# Side-chain preferences of a minibinder against a bacterial Fis family DNA-binding response regulator

Target sequence: MSTAPVDQRPSLLLVDDDSTLRERLARAFRERGWDVTTAGNHEEAMVAARRESPEYAVVDLRMPGQSGLELVRDLLAVDASTRIIVLTGYGSISTTVDAIRLGAVNYLPKPADADDILAAFARAEEAPNVAAPETLQAPSLARAEWEHIHRVLADSAGNISEAARKLGIHRRSLQRKLQKYPPSR

Starting binder sequence: HMTELERIIRSYQEQIAEYQRQFAAILAKWNALDPELDAAQRRELKGQIRDLFAKIFVLEVQLQAARAQQ

Folding the sequences together gives this model.
């Protein structure tokens, strides 16, 4: 089970109008140490996101009308650093393409379980990196990142939310980075 | 009378419709199998569902690009 403080756990907003699937997925993510908020529709999702923007979101595109696509747009308007995966079916393929163009980081057709979703998020995080990361065991790059983060935090007078905005990453991502000790090099 | 672009668009639409029929058939098989007794077959069918959706996604991108040329 997770031992991390709540504000350091990855946060997930899970939006699906199928309550059985939503509850099953939420349980699976919570068992993996995630901080999960659920919503059955666009309005509930936006109430949650305005209260605290999620680091990750899963949005079901099969919701009536274009409410799933609108939700992708609106979540990114609240916090552009939210990483969004859309869940889709064969009847929403055009909407899926539109969601990717709006900034969703990946899609998955149903059926999808928690491991499928985790793998899709992991694949999206790797895409910005140019083929490097496994061998960064003692690089000056990791130290430079640590120094830059702490400089921006100092410039923000210790304000985590402001520093995260300046760094272009989610607040929870920054909090996890701040809990790691500085690289020895 | 149809232009060459209109023929290309129709060809993409027909391919998408065919893959969607295959997708629905595989999904029906997946739903009919026992989650515990048929777990291996269900994993295989889920992989096929994903492969089909990826083909449909690419065709939809191509279809949208063709329509933008009209």
């Amino acid at each position: 089970m997770s031992t991390a403080p709540v504000d350091q756990r990855p946060s997930l907003l899970l939006v699906d109008d199928d309550s059985t699937l939503r509850e099953r997925l939420a349980r699976a993510f919570r068992e993996r140490g995630w901080d999960v908020t659920t919503a059955g529709n666009h309005e509930e999702a936006m109430v949650a996101a305005r209260r605290e923007s999620p680091e990750y979101a899963v949005v079901d595109l099969r919701m009536p009308g274009q409410s799933g696509l609108e939700l992708v747009r609106d979540l990114l308007a609240v916090d552009a650093s939210t990483r969004i995966i859309v869940l889709t079916g064969y009847g929403s393929i055009s909407t899926t393409v539109d969601a990717i163009r709006l900034g969703a980081v990946n899609y998955l057709p149903k059926p999808a379980d928690a491991d499928d979703i985790l793998a899709a998020f992991a694949r999206a995080e790797e895409a910005p990196n140019v083929a490097a990361p496994e061998t960064l065991q003692a690089p000056s790059l990791a130290r430079a990142e640590w120094e830059h983060i702490h400089r921006v935090l100092a410039d923000s007078a210790g304000n985590i939310s402001e520093a995260a905005r300046k760094l272009g990453i989610h607040r929870r991502s920054l909090q996890r980075k701040l809990q790691k000790y500085p690289p020895s090099r | 009378h149809m232009t060459e672009l209109e023929r290309i668009i129709r060809s993409y639409q027909e391919q998408i419709a065919e893959y969607q029929r295959q997708f629905a058939a595989i999904l029906a098989k997946w739903n009919a199998l026992d989650p515990e007794l048929d777990a291996a077959q269900r994993r295989e069918l889920k992989g096929q569902i994903r492969d089909l959706f990826a083909k449909i996604f690419v065709l939809e991108v191509q279809l949208q690009a063709a329509r933008a040329q009209q």

The site on the response regulator spans T88 to D116. A helix presents the nonpolar I93, V97 and I100 alongside S94, T96 and R101, next to the strand residues T88, Y107 and P109. Loops supply Y90, P111 and D113, and the last of these forms an acidic edge with the helical D116. The binder has 70 residues in two helices, so below, positions up to 70 belong to the binder and higher numbers to the target.

All structures and binding outcomes described here come from computation, not measurement. Each step places a mutation in the template, the best design up to that point, and is compared with it.

## Helix 2 and the Y90 loop

Step 1 introduces R50Q into the starting design, where the helix 2 arginine lies against target D116 and forms a salt bridge with it. The variant ranks about level with the template and is not kept. Q50 contacts P109 instead, and binder F53 loses touch with G89. The new contact may roughly offset the lost charge pair.

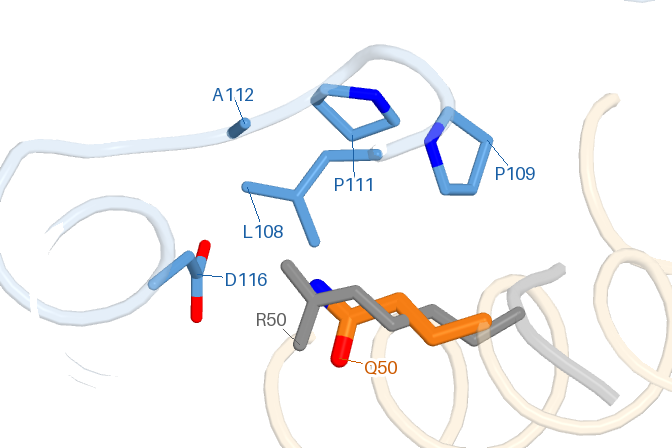
R50Q near target P109, P111 and D116, with the old side chain in gray, the new one in orange and target residues in blue. Only one of the repeated predictions is pictured each time, with dashes for its possible hydrogen bonds; some don't hold up in repeat predictions, and the text doesn't count them.

Step 2, F53L, changes a helix 2 ring that rests on target T88, G89, I93, Y107 and P109. Predicted binding is far weaker, and the template stands. The variant cannot be placed reliably on the target. Leucine is still hydrophobic, but probably lacks the reach and flat face needed to span this patch.

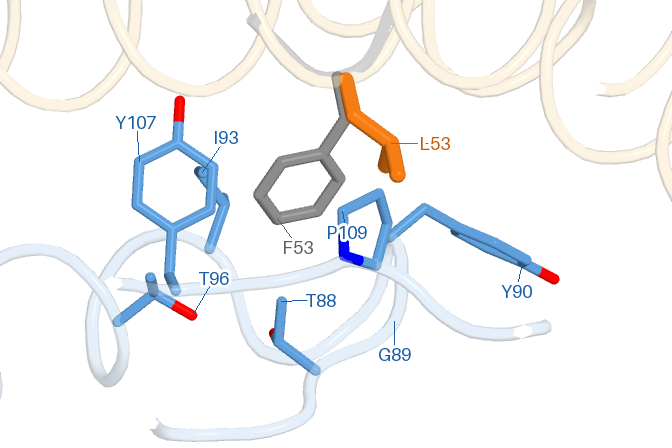
F53L overlaid on the template's pose, with target T88, I93, Y107 and P109.

Step 3 makes Q20R on helix 1, where glutamine lies against target Y90 and hydrogen-bonds to its backbone. This variant ranks lower and is dropped. Arginine preserves both interactions, and binder R50 gains a hydrogen bond to the P111 backbone, but I49 parts from P109 and F57 from I93. Accommodating the longer, charged side chain may loosen nonpolar packing along helix 2.

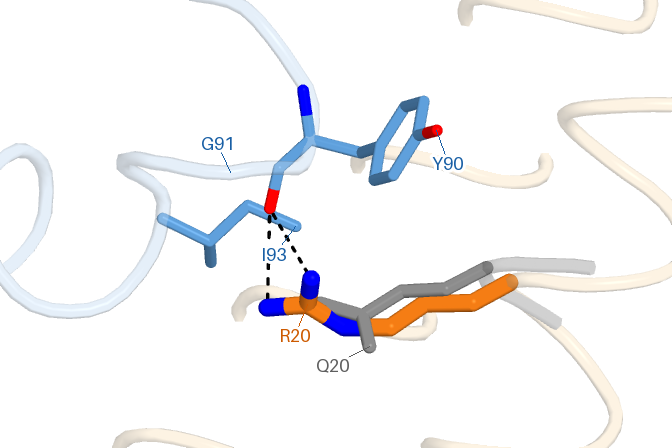
Q20R beside target Y90, G91 and I93.

In step 4, F53N puts a small amide in place of the ring that bridges target I93 and the strand residues. The design ranks far lower and is discarded. As with leucine, no dependable binding geometry emerges. Both results suggest a need for aromatic bulk, and burying a polar group here would likely add a further cost.

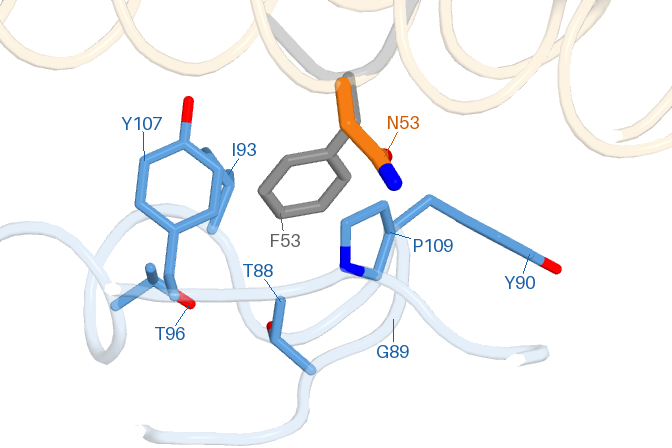
F53N superimposed on the template's pose, among target T88, I93, Y107 and P109.

Step 5, E60S, shortens a helix 2 glutamate that runs along target I93, S94 and V97. Predicted binding is weaker, so E60 stays. Serine only grazes I93 and V97, and the contacts of F53 with G89 and F57 with I93 disappear. Glutamate makes no salt bridge to the target, so its value probably lies in its length, which lets it cover the helix surface.

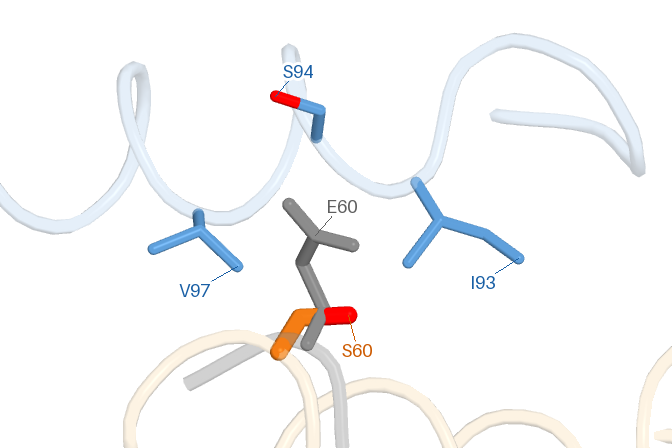
E60S against target I93, S94 and V97.

## The proline patch and the R101 edge

Step 6 applies I49M to a helix 2 isoleucine that touches target P109. The variant ranks higher and becomes the template. M49 contacts P111 instead, while R50 gains a hydrogen bond to the backbone of that proline. The longer, unbranched methionine plausibly adapts better to the loop.

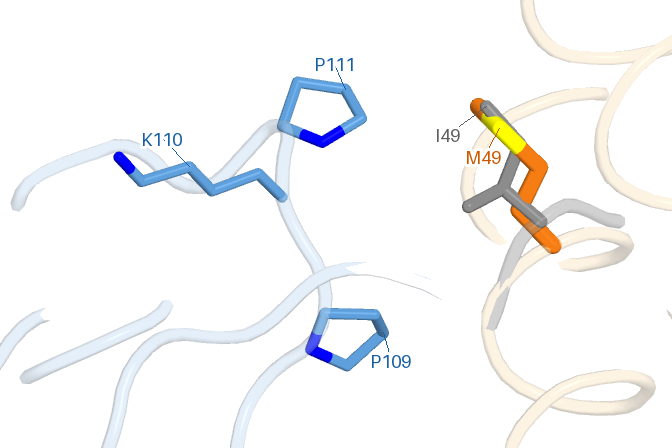
I49M next to target P109, K110 and P111.

Step 7, Q64W, replaces a glutamine near the end of helix 2 that hydrogen-bonds to target R101. Predicted binding is much weaker, and the mutation is not retained. The modelled complex is too uncertain for contacts to be assigned. Tryptophan lacks the amide oxygen that can accept a hydrogen bond from arginine, and its bulk may also crowd the target helix.

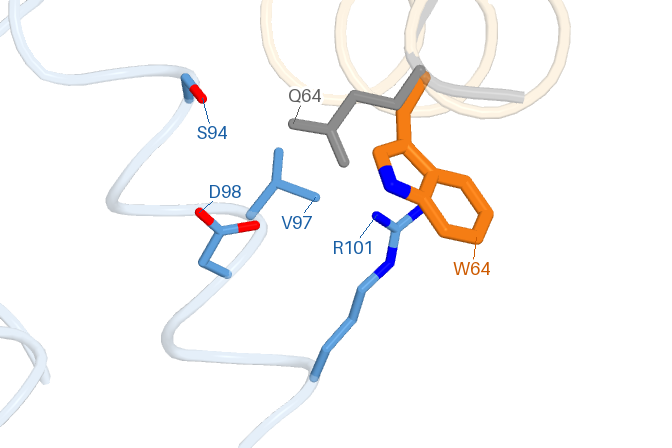
Q64W laid over the template's pose, with target S94, V97, D98 and R101.

Step 8 makes L27F on helix 1, where leucine only brushes target P111. The ranking is essentially unchanged, and the template keeps L27. The phenyl ring does settle against P111. With binder W30 and M49 already on that proline, further coverage may add little.

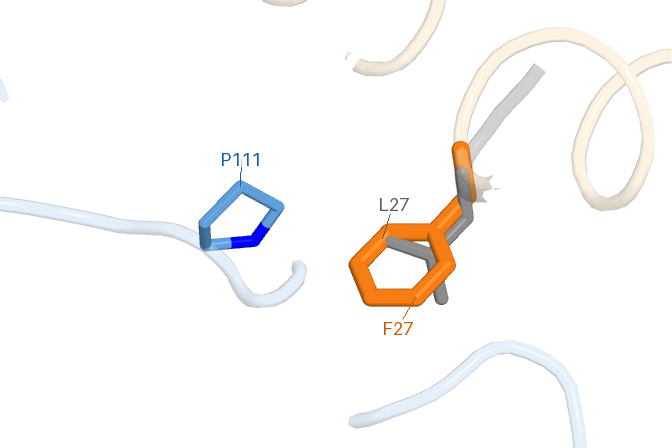
L27F facing target P111.

Step 9 introduces R50Q into the template carrying M49. Here the arginine touches target L108, P109 and D116, hydrogen-bonds to the P111 backbone and forms a salt bridge with D116. Predicted binding is stronger, making I49M+R50Q the template. Q50 keeps only the P109 contact, and F53 loses G89, so the contacts do not explain the gain. Because the same mutation is neutral in step 1, its effect appears to depend on the neighbor at position 49.

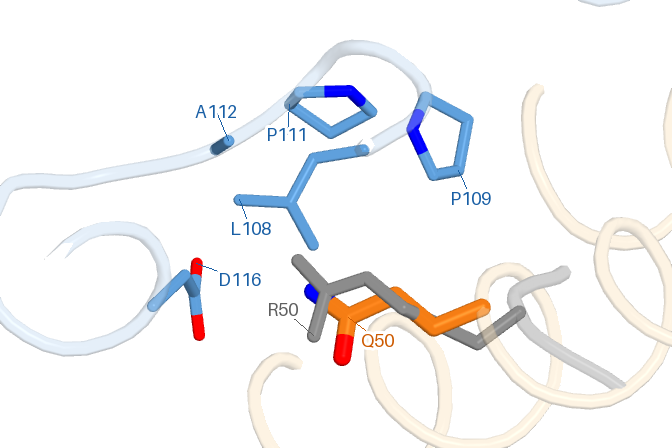
R50Q in the M49 background, with target L108, P109, P111 and D116.

## Around Y90 and I93

Step 10, F23W, enlarges a helix 1 ring that sits against target Y90 and P109. The variant ranks far below the template, which retains F23. W23 touches Y90 but not P109, and F53 exchanges its Y90 contact for G89. The indole may fit poorly and disturb F53, although these modest shifts do not fully account for so large a drop.

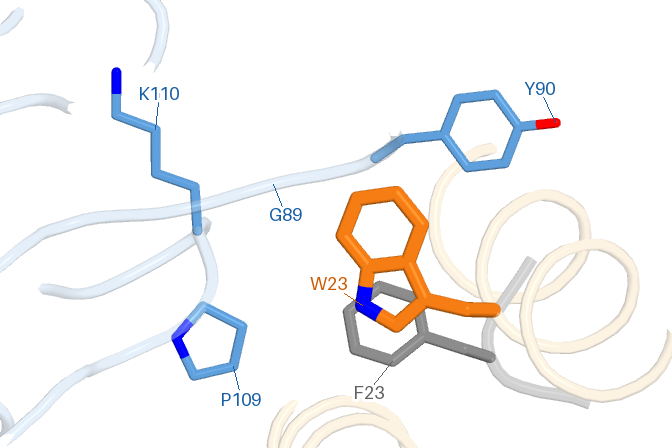
F23W among target G89, Y90, P109 and K110.

In step 11, Q20A trims the glutamine lying against target Y90 to a methyl group. Predicted binding is about the same, and Q20 remains. Alanine still touches Y90, which now also meets binder I16 and I56 in place of F23 and F53, while F53 regains G89. Packing around the tyrosine seems able to rearrange, so this position accepts a small residue more readily than the arginine of step 3.

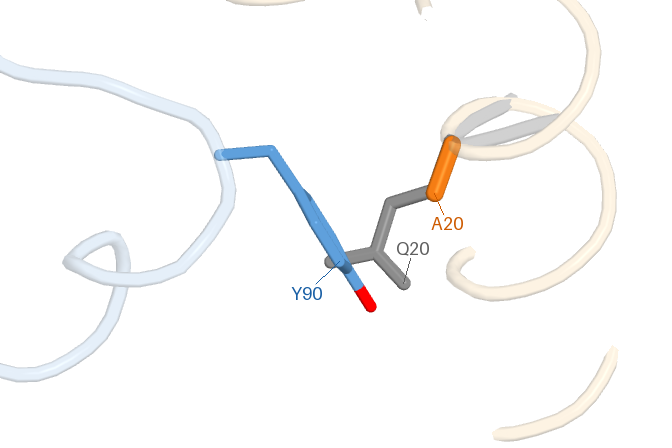
Q20A beside target Y90.

Step 12 makes I56M on helix 2, where isoleucine contacts target I93. The design ranks higher, and the template becomes I49M+R50Q+I56M. Methionine has the same partner, so no new contact accounts for the result. Its flexibility may allow a closer fit around I93, and it generally suits a helix better than the β-branched isoleucine does.

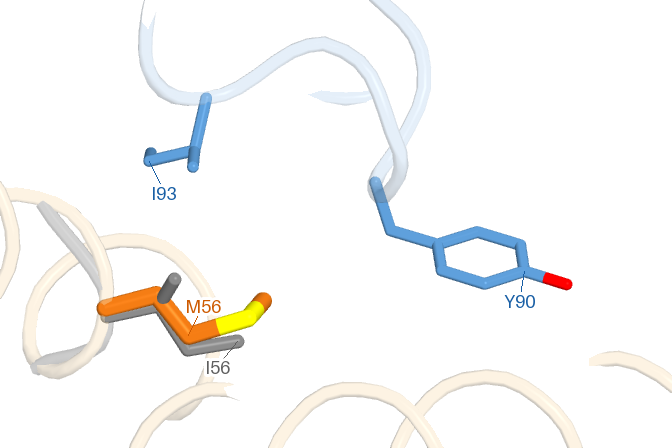
I56M with target Y90 and I93.

## Helix 1 away from the target, and the V97 surface

Step 13, A25E, adds a negative charge at a helix 1 position with no persistent target contact. The variant ranks alongside the template and is not carried forward. Glutamate likewise finds no lasting partner on the target, presumably because it faces solvent.

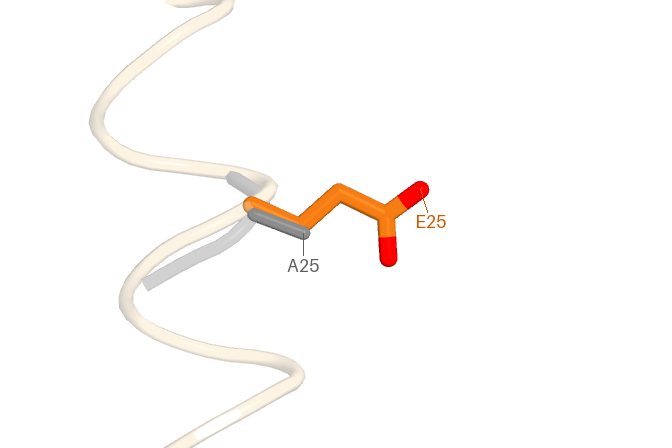
A25E on helix 1, with no target residue near enough to draw.

Step 14 applies E60S to the current template, in which glutamate still lies across target I93, S94 and V97. The variant ranks lower, and E60 is retained. Serine holds only I93, while binder Q64 picks up a contact with V97. That apparently fails to compensate, supporting the inference from step 5 that reach matters here.

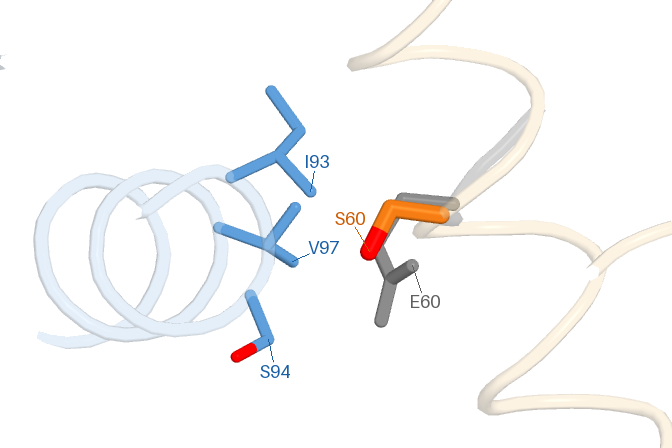
E60S in the I49M+R50Q+I56M background, with target I93, S94 and V97.

Step 15, L5A, shortens a leucine near the start of helix 1 that does not consistently meet the target. Predicted binding is little changed, and the template stays as it is. Alanine also sits clear of the interface, which likely explains the tolerance.

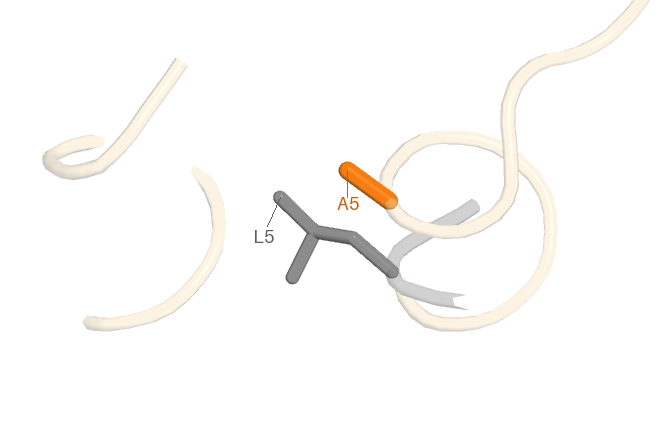
L5A on helix 1, with no target residue close enough to show.

## The complete interface

The best design overall is I49M+R50Q+I56M. It ranks far higher than the starting design, and its interface is predicted with confidence.

Final binder sequence: HMTELERIIRSYQEQIAEYQRQFAAILAKWNALDPELDAAQRRELKGQMQDLFAKMFVLEVQLQAARAQQ

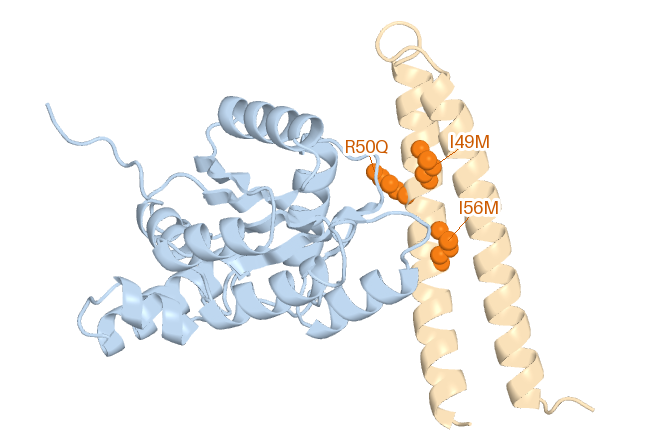
The whole final complex, with the target in pale blue, the binder in pale orange and the side chains of M49, Q50 and M56 as orange spheres.

The predictions favor a mostly nonpolar interface carried by binder helix 2. At its center, F53 spans target T88, Y90, I93, T96, Y107 and P109, and appears to need its aromatic ring. F57 and V61 extend the cover along the target helix, though neither is varied here. Methionine is preferred to isoleucine at position 49, against P111, and at position 56, against I93. Position 60 favors a side chain with the reach of glutamate across I93, S94 and V97.

At the edges, the predictions favor Q64 as a hydrogen-bond partner for target R101 and, once M49 is present, glutamine over arginine at position 50. K46 forms salt bridges with D113 and D116, and W30 rests on P111, but their contributions are untested. On helix 1, position 23 favors phenylalanine against Y90 and P109.

The mutations the predictions most disfavor are leucine or asparagine at position 53 and tryptophan at 23 or 64, followed by serine at 60 and arginine at 20. Q20A, L27F and the mutations outside the interface at positions 5 and 25 make little difference. Neither extra bulk nor an extra salt bridge ensures stronger predicted binding to this target, which appears to reward side chains that fit its nonpolar surface and suit their neighbors.